Designing a nanobody against a DUF7693 domain-containing protein

Target, a DUF7693 domain-containing protein from Pseudomonadaceae: MNQPAANVTNLPAREVYQRLKDVCLGTATARRHGQQNWNDVHSGLVTIDIDGWLITLNKEAGALDYCAACTTPDGRHSDMHSWAERGTDPLELLSVWERGRLEAVLETLR

Starting nanobody, numbered sequentially along the chain: QVQLQESGGGLVQAGGSLRLSCAASGNIDSINAMGWYRQAPGKEREFVAAIFRSGVTLYADSVKGRFTISRDNAKNTVYLQMNSLKPEDTAVYYCASLGNDYWGQGTQVTVSS

Co-folded model of the target and the binder:
Amino acid sequence: MNQPAANVTNLPAREVYQRLKDVCLGTATARRHGQQNWNDVHSGLVTIDIDGWLITLNKEAGALDYCAACTTPDGRHSDMHSWAERGTDPLELLSVWERGRLEAVLETLR
Amino acid sequence: QVQLQESGGGLVQAGGSLRLSCAASGNIDSINAMGWYRQAPGKEREFVAAIFRSGVTLYADSVKGRFTISRDNAKNTVYLQMNSLKPEDTAVYYCASLGNDYWGQGTQVTVSS
Repeated sequence: MNQPAANVTNLPAREVYQRLKDVCLGTATARRHGQQNWNDVHSGLVTIDIDGWLITLNKEAGALDYCAACTTPDGRHSDMHSWAERGTDPLELLSVWERGRLEAVLETLR
Repeated sequence: QVQLQESGGGLVQAGGSLRLSCAASGNIDSINAMGWYRQAPGKEREFVAAIFRSGVTLYADSVKGRFTISRDNAKNTVYLQMNSLKPEDTAVYYCASLGNDYWGQGTQVTVSS
């Protein structure tokens, strides 16, 4: 038997990227998750809620760095290790313009 | 357009060390995260290590504790220090950008017993 396919996440980076892109396009709404506000974190992990998708992002010196994890409303989960194994990260799939737009939207969250 | 060029591969005895380099050139502002992947004959390409803009690193379990990925932003170069090499590490090693689908041409590492 070769490598098991069962540990391939059923949440690929492209799906998380598409959810982030939906925020850039205005077709999905991002909100604060829990008590932590995006604007109160200078460096570190912040989880946001995009229409039920819980997406944990790393800030570094006020800017987006990488996507650490994501859990979907239907219970799918993946993280940075699984995405890197497949050569990708959800934030790296965004264009420079989309990344800038996402940062601007997140700065408006309460 | 980005060009990635690996170097530093070669033949080494088991237990030895090598340091691979990956120099990036071109429109490198689009690259924030870099990784090393490897492919042995007859096998699928597999993840080795990655480094993100912040300096956070990831490693495959098979190389953890033996390999170290690092980055010199002034030189636009990513390194893979490979220690305690085993014959199982024999492969062509590729550097790649995460998400942007830029890949180097590969450098051969051969570990003899």

All structures and effects on binding here are a computer model's estimates, and none has been measured.

1. Q: What do the replacements Leu98→Tyr and Gly99→His do in the binder's CDR3?

A: They are predicted to diminish binding sharply, so the start remains the working design. Leu98 packs against the target's Ala84, Gly87 and Thr88, while Gly99 makes a backbone-to-backbone hydrogen bond with target Gly87. The variant has no reliable placement on the target. Larger side chains may crowd this close approach, though the step cannot separate their effects.

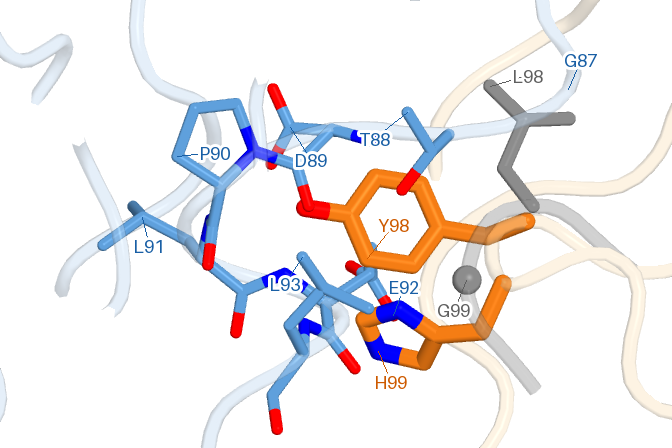
Leu98→Tyr and Gly99→His overlaid on the earlier pose near target Gly87, Thr88 and Glu92, with old side chains gray, new ones orange and target residues blue. Here and below, any dashes link polar atoms that lie close in one sampled model; the description keeps to bonds found in a majority of the models.

2. Q: How does CDR3 respond to Ser97→Pro together with Leu98→Pro?

A: Predicted binding is greatly diminished, and both are dropped. Binder Ser97 only grazes target Gly87, but Leu98 rests on that residue and its neighbors. With the prolines, the model finds no convincing complex. Proline restricts the backbone and has no amide hydrogen to donate, so two in a row could distort the approach to the target's loop.

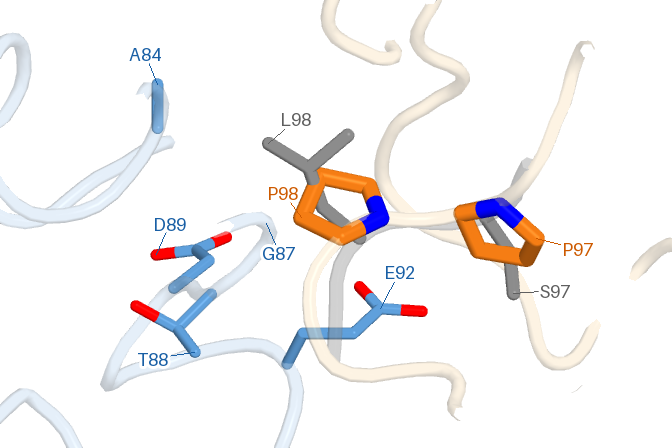
Ser97→Pro and Leu98→Pro beside target Ala84, Gly87 and Thr88.

3. Q: What follows from Asn32→Arg in the binder's CDR1 and Tyr59→Asn in its CDR2?

A: The pair is predicted to boost binding, and both enter the working design. Asn32 hardly reaches the target's Glu92 and Arg99, whereas Arg32 packs against both and forms a salt bridge with Glu92. Binder position 59 only brushes target His81 before and after. The salt bridge is a plausible source of the gain, though its effect is not isolated. It comes with a like charge near target Arg99, and binder Leu98 loses its packing on target Ala84.

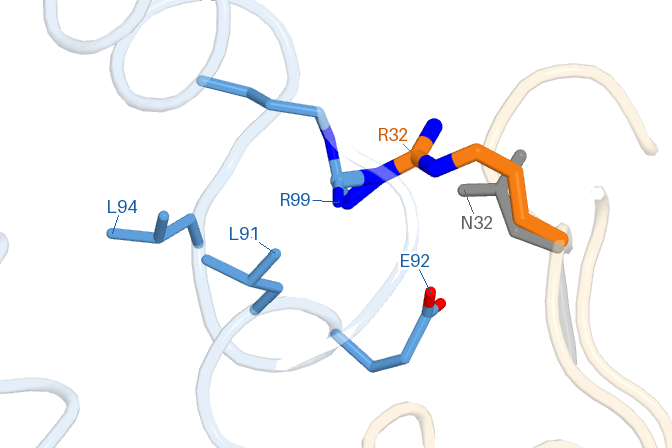
Asn32→Arg with target Glu92 and Arg99.

4. Q: What about Leu58→Trp in CDR2, paired with Gly99→Glu in CDR3?

A: A steep drop in binding is predicted, and the working design stands. Binder Leu58 lies against target Met80, and Gly99 bonds to the backbone of target Gly87; the variant's own contacts are too uncertain to read. Tryptophan may be too bulky, or glutamate may crowd the loop and bring negative charge near the target's Asp89 and Glu92.

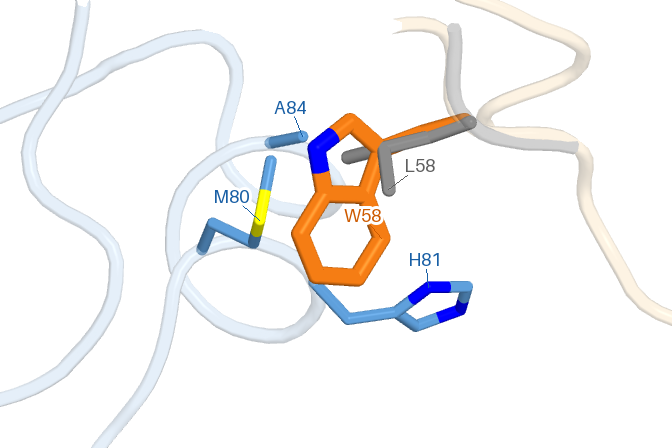
Leu58→Trp overlaid on the earlier pose near target Met80, His81 and Ala84.

5. Q: What happens when the binder takes Arg32→Pro and Leu98→Tyr?

A: These replacements are expected to diminish binding severely, and neither is kept. No dependable pose emerges. Proline cannot reproduce the salt bridge from Arg32 to target Glu92, and tyrosine puts a broad ring where leucine fits against target Gly87 and Thr88. Either could be responsible.

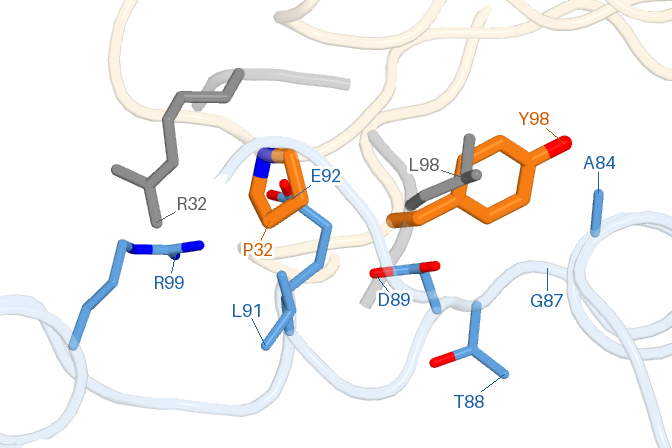
Arg32→Pro and Leu98→Tyr overlaid on the earlier pose near target Gly87, Thr88, Glu92 and Arg99.

6. Q: What does Gly99→Ile do on its own in CDR3?

A: It is predicted to diminish binding heavily, so glycine stays. The binder's Ile99 packs against target Glu92, but the backbone hydrogen bond with target Gly87 disappears. Glycine's small size and flexibility probably let the two backbones meet, which would also fit the results of the variants carrying histidine and glutamate here.

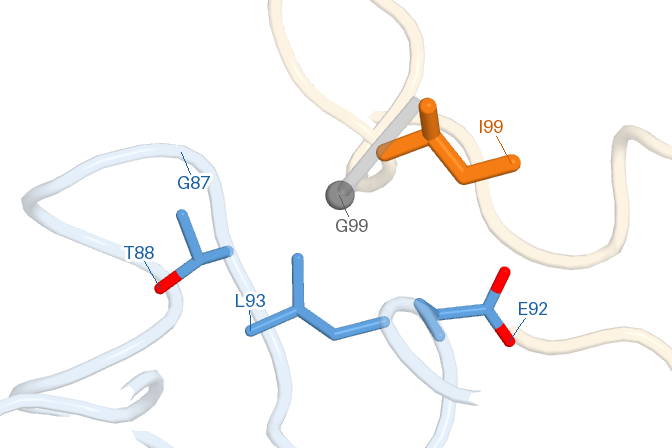
Gly99→Ile with target Gly87, Thr88 and Glu92.

7. Q: How do Arg53→Lys in CDR2 and Leu98→Thr in CDR3 fare?

A: The model predicts much diminished binding, and the working design is unchanged. Binder Arg53 has only glancing contact with the target's Ala63, Leu64 and Asp65, and lysine preserves its charge. Threonine is shorter and more polar than leucine and may cover target Gly87 and Thr88 poorly. That makes it the likelier cause, but the variant yields no trustworthy pose to check.

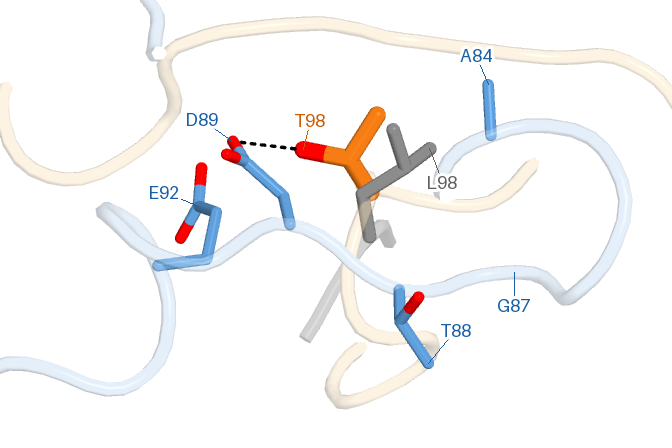
Leu98→Thr near target Ala84, Gly87 and Thr88.

8. Q: What comes of Ser54→Gly in CDR2 with Asn100→Arg in CDR3?

A: Together they are predicted to boost binding, and the working design takes both. Binder Gly54 gives up serine's packing on target Glu60 and its side-chain hydrogen bond to target Asp65, but keeps the backbone bond to Asp65. Where Asn100 scarcely meets target Glu92, Arg100 hydrogen-bonds to the backbone of both Glu92 and Leu94. Arginine's reach and multiple donors suit exposed carbonyl oxygens and may explain the gain, although glycine could also help by easing the CDR2 turn.

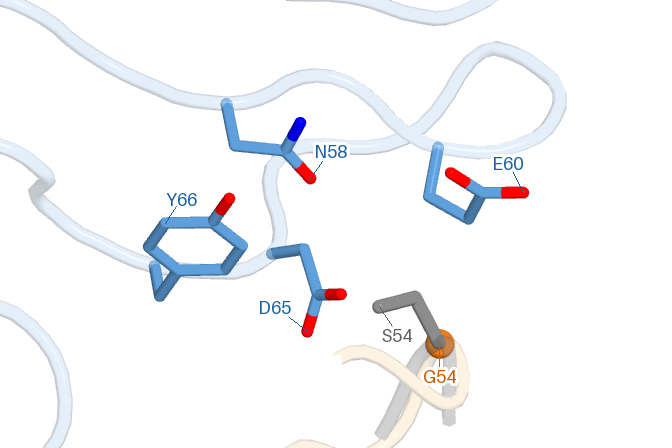
Ser54→Gly beside target Glu60, Asp65 and Tyr66.

9. Q: What is the effect of Leu58→Phe and Arg100→Gln in the binder?

A: Binding is predicted to diminish by a wide margin, so both are set aside. Phe58 keeps the contact with target Met80 and adds His81. Gln100 still bonds to the backbone of target Glu92 but no longer to Leu94. The shorter, neutral side chain may be unable to span both sites, though the ring at position 58 could share the blame.

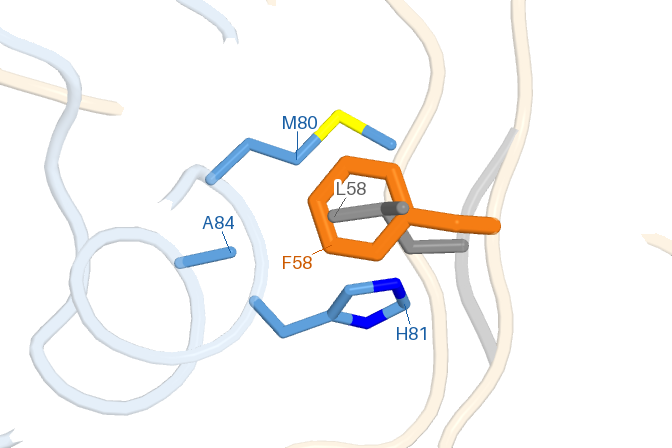
Leu58→Phe with target Met80, His81 and Ala84.

10. Q: What does Leu98→Tyr do as the only replacement in the binder?

A: It is predicted to diminish binding greatly, and leucine is retained. Leu98 now packs against the target's Ala84, Gly87, Thr88 and Asp89. Tyrosine keeps these and reaches Glu92 as well, but binder Arg100 loses its hydrogen bond to the Glu92 backbone. The ring seems to gain its extra contact by disturbing a neighbor, and it may also have harmed the variants in steps 1 and 5.

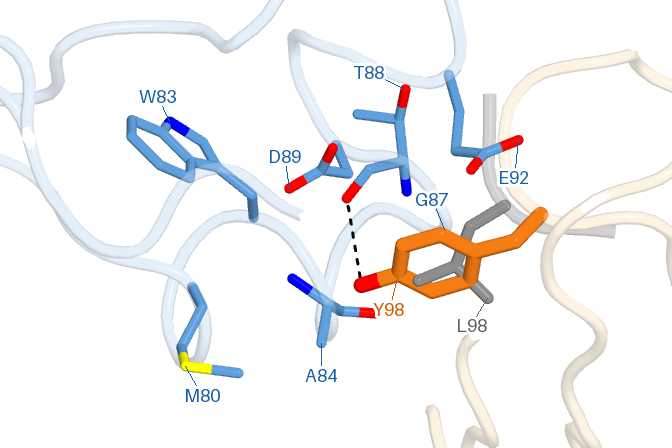
Leu98→Tyr among target Ala84, Gly87, Thr88, Asp89 and Glu92.

11. Q: How do Arg32→Ser in CDR1 and Ser97→Ala in CDR3 compare with the working design?

A: They leave predicted binding about the same and are not carried forward. At this stage binder Arg32 bonds through its backbone to target Glu92 and packs against Glu92 and Arg99. Ser32 loses the packing but makes its own hydrogen bond to Glu92. It also removes a positive charge near target Arg99, although binder Arg53 now comes close to that residue. Ala97, like serine, just skims target Gly87. A positive charge at position 32 thus appears dispensable in this setting.

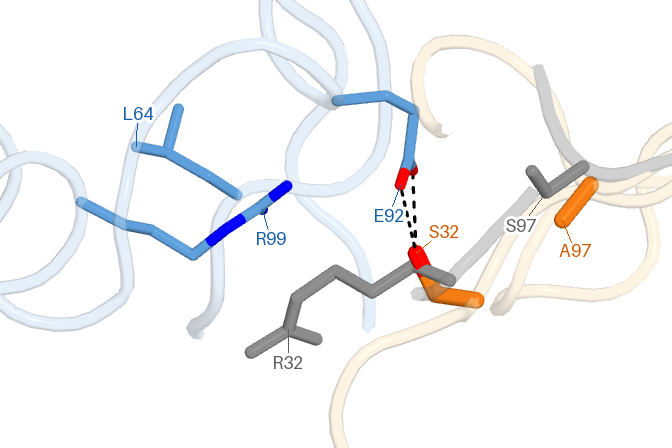
Arg32→Ser and Ser97→Ala, with target Leu64, Glu92 and Arg99.

12. Q: What if the binder carries both Arg32→Leu and Gly99→Ile?

A: A large loss of binding is predicted, and the pair is discarded. The model cannot settle on a complex. Leucine offers no polar side-chain group to the target's Glu92 and Arg99, but Ile99 was already costly alone in step 6, when it lost the bond to target Gly87. This step therefore says little about leucine.

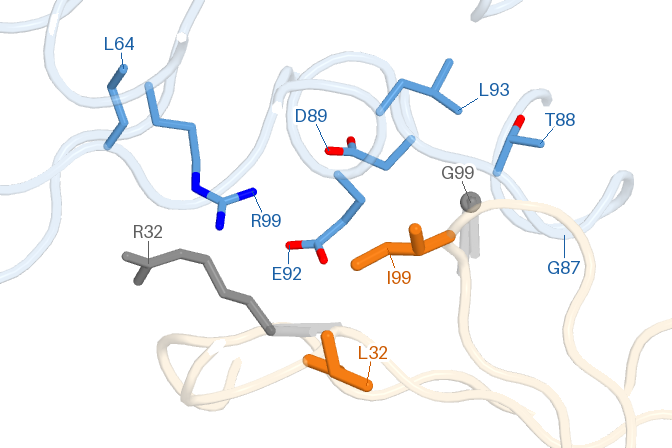
Arg32→Leu and Gly99→Ile near target Gly87, Glu92 and Arg99.

13. Q: Where do Leu58→Tyr and Arg100→Gly take the binder?

A: They are expected to diminish binding drastically, and the working design holds. The variant lacks a credible pose. Glycine has no side chain to replace the bonds from Arg100 to the backbone of target Glu92 and Leu94, while tyrosine adds bulk beside target Met80. As in step 9, losing the arginine and gaining a ring cannot be told apart.

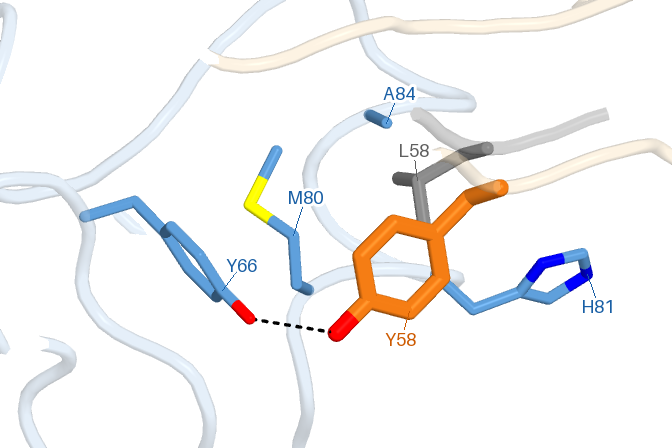
Leu58→Tyr near target Tyr66, Met80, His81 and Ala84.

14. Q: What results from combining Arg32→His in CDR1 with Leu58→Phe in CDR2?

A: The combination is predicted to diminish binding and is not adopted. Binder His32 keeps the backbone bond to target Glu92 and the packing on Glu92 and Arg99, and it trades the like-charge encounter with Arg99 for a hydrogen bond. Phe58 again touches target Met80 and His81. These contacts look favorable and do not explain the decline. The loss is smaller than in step 9, which also has Phe58, hinting that removing binder Arg100 mattered there.

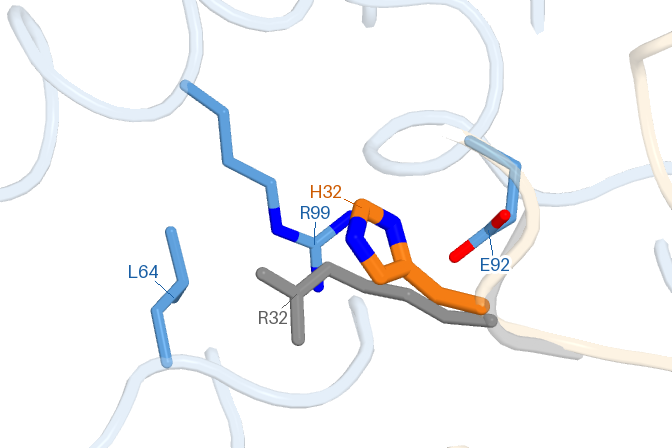
Arg32→His with target Leu64, Glu92 and Arg99.

15. Q: What does reversing the charge with Arg32→Glu do in CDR1?

A: This single replacement is predicted to diminish binding sharply, so arginine remains. Glutamate might seem a good partner for target Arg99, but binder position 32 also lies against target Glu92, with Asp65 and Asp89 nearby. No reliable pose is found. Repulsion from these acidic residues is a reasonable inference, and it fits the tolerance of neutral serine in step 11.

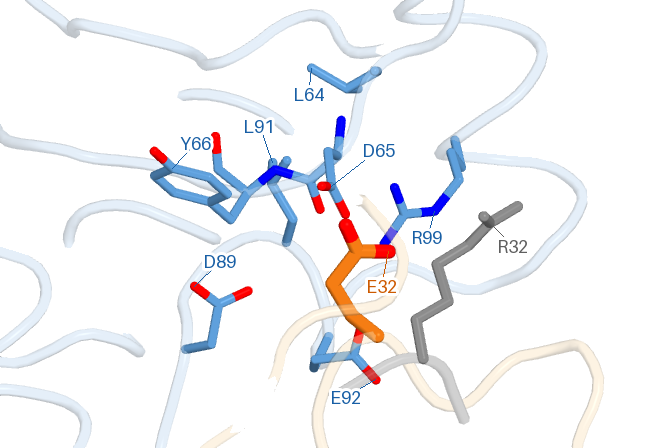
Arg32→Glu overlaid on the earlier pose near target Asp65, Asp89, Glu92 and Arg99.

16. Q: How does CDR2 fare with Val56→Phe and Leu58→Tyr?

A: Predicted binding is diminished, and neither ring is kept. Binder Phe56 extends valine's contact with target Tyr66 to Met80. Tyr58 adds the target's His81 and Ala84 to its Met80 contact and hydrogen-bonds to Glu85. Elsewhere, however, binder Arg32 stops packing on target Arg99, and binder Arg53 moves close to that like charge. The larger side chains may shift the nanobody enough to outweigh their local gains.

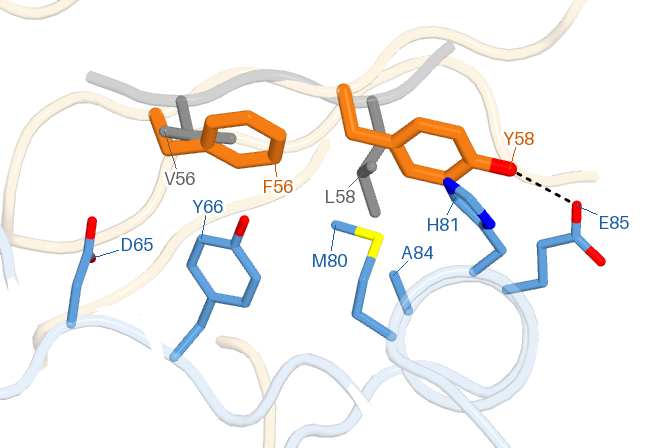
Val56→Phe and Leu58→Tyr with target Tyr66, Met80, His81, Ala84 and Glu85.

17. Q: What does Ser30→Gly do in the binder's CDR1?

A: It is predicted to boost binding and joins the working design. Ser30 makes only faint contact with target Glu92, and Gly30 has no lasting contact with the target, so its contacts do not account for the gain. Glycine may let CDR1 adopt a shape that positions its other residues better.

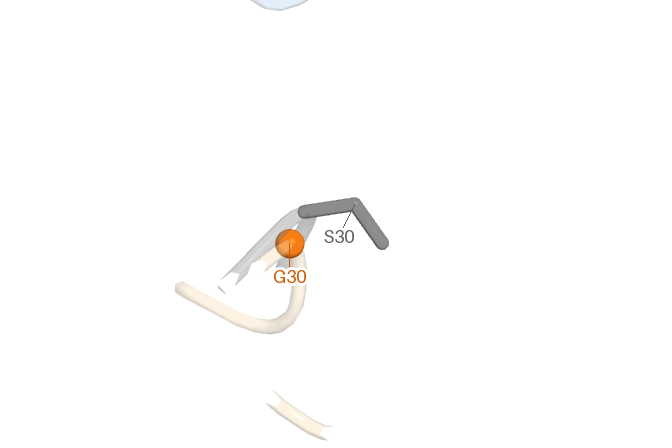
Ser30→Gly, with no target residue close enough to be drawn.

The best design overall comes from step 17 and carries Ser30→Gly, Asn32→Arg, Ser54→Gly, Tyr59→Asn and Asn100→Arg. It is predicted to bind far better than the start, and its interface is modelled with confidence.

Final nanobody: QVQLQESGGGLVQAGGSLRLSCAASGNIDGIRAMGWYRQAPGKEREFVAAIFRGGVTLNADSVKGRFTISRDNAKNTVYLQMNSLKPEDTAVYYCASLGRDYWGQGTQVTVSS

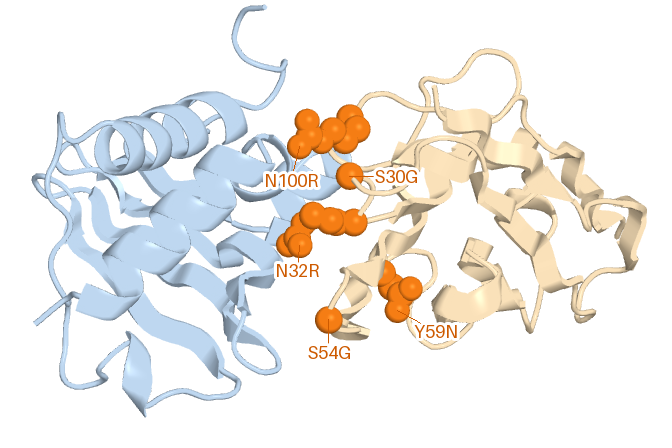
The final complex, with the target pale blue, the binder pale orange and the side chains that differ from the start shown as orange spheres.

What does this target want from a binder? The predictions favor a close fit of CDR3 along the target's Gly87 to Leu94. Binder Leu98 supplies a medium-sized hydrophobic side chain against Gly87 and Thr88, Gly99 permits the backbone bond to Gly87, and Arg100 offers long-reaching donors to the backbone of Glu92 and Leu94.

In CDR1, they favor flexible glycine at binder position 30 and a polar, non-acidic side chain at 32. Serine appears tolerated there, while the final Arg32 forms a salt bridge with target Glu92 and bonds to the backbone of target Leu64 and Asp65. Binder Ala33 also bonds to and packs against Glu92.

In CDR2, the backbones of binder Arg53 and Gly54 bond to target Asp65, and modest aliphatic side chains, Val56 and Leu58, suit target Tyr66 and Met80. Three binder aromatics complete the modelled interface, though no step tests them: Tyr37 at target Ala84 and Gly87, Phe47 at Ala84 and Glu85, and Phe52 at Tyr66, Met80 and Asp89.

Among binder replacements, the predictions argue most clearly against glutamate at 32, tyrosine at 98 and isoleucine at 99, each tested alone. Paired replacements also caution against prolines in CDR3, rings at 56 or 58, and giving up Arg100. Extra contacts are a poor guide here, since several larger side chains touch more of the target while predicted binding falls.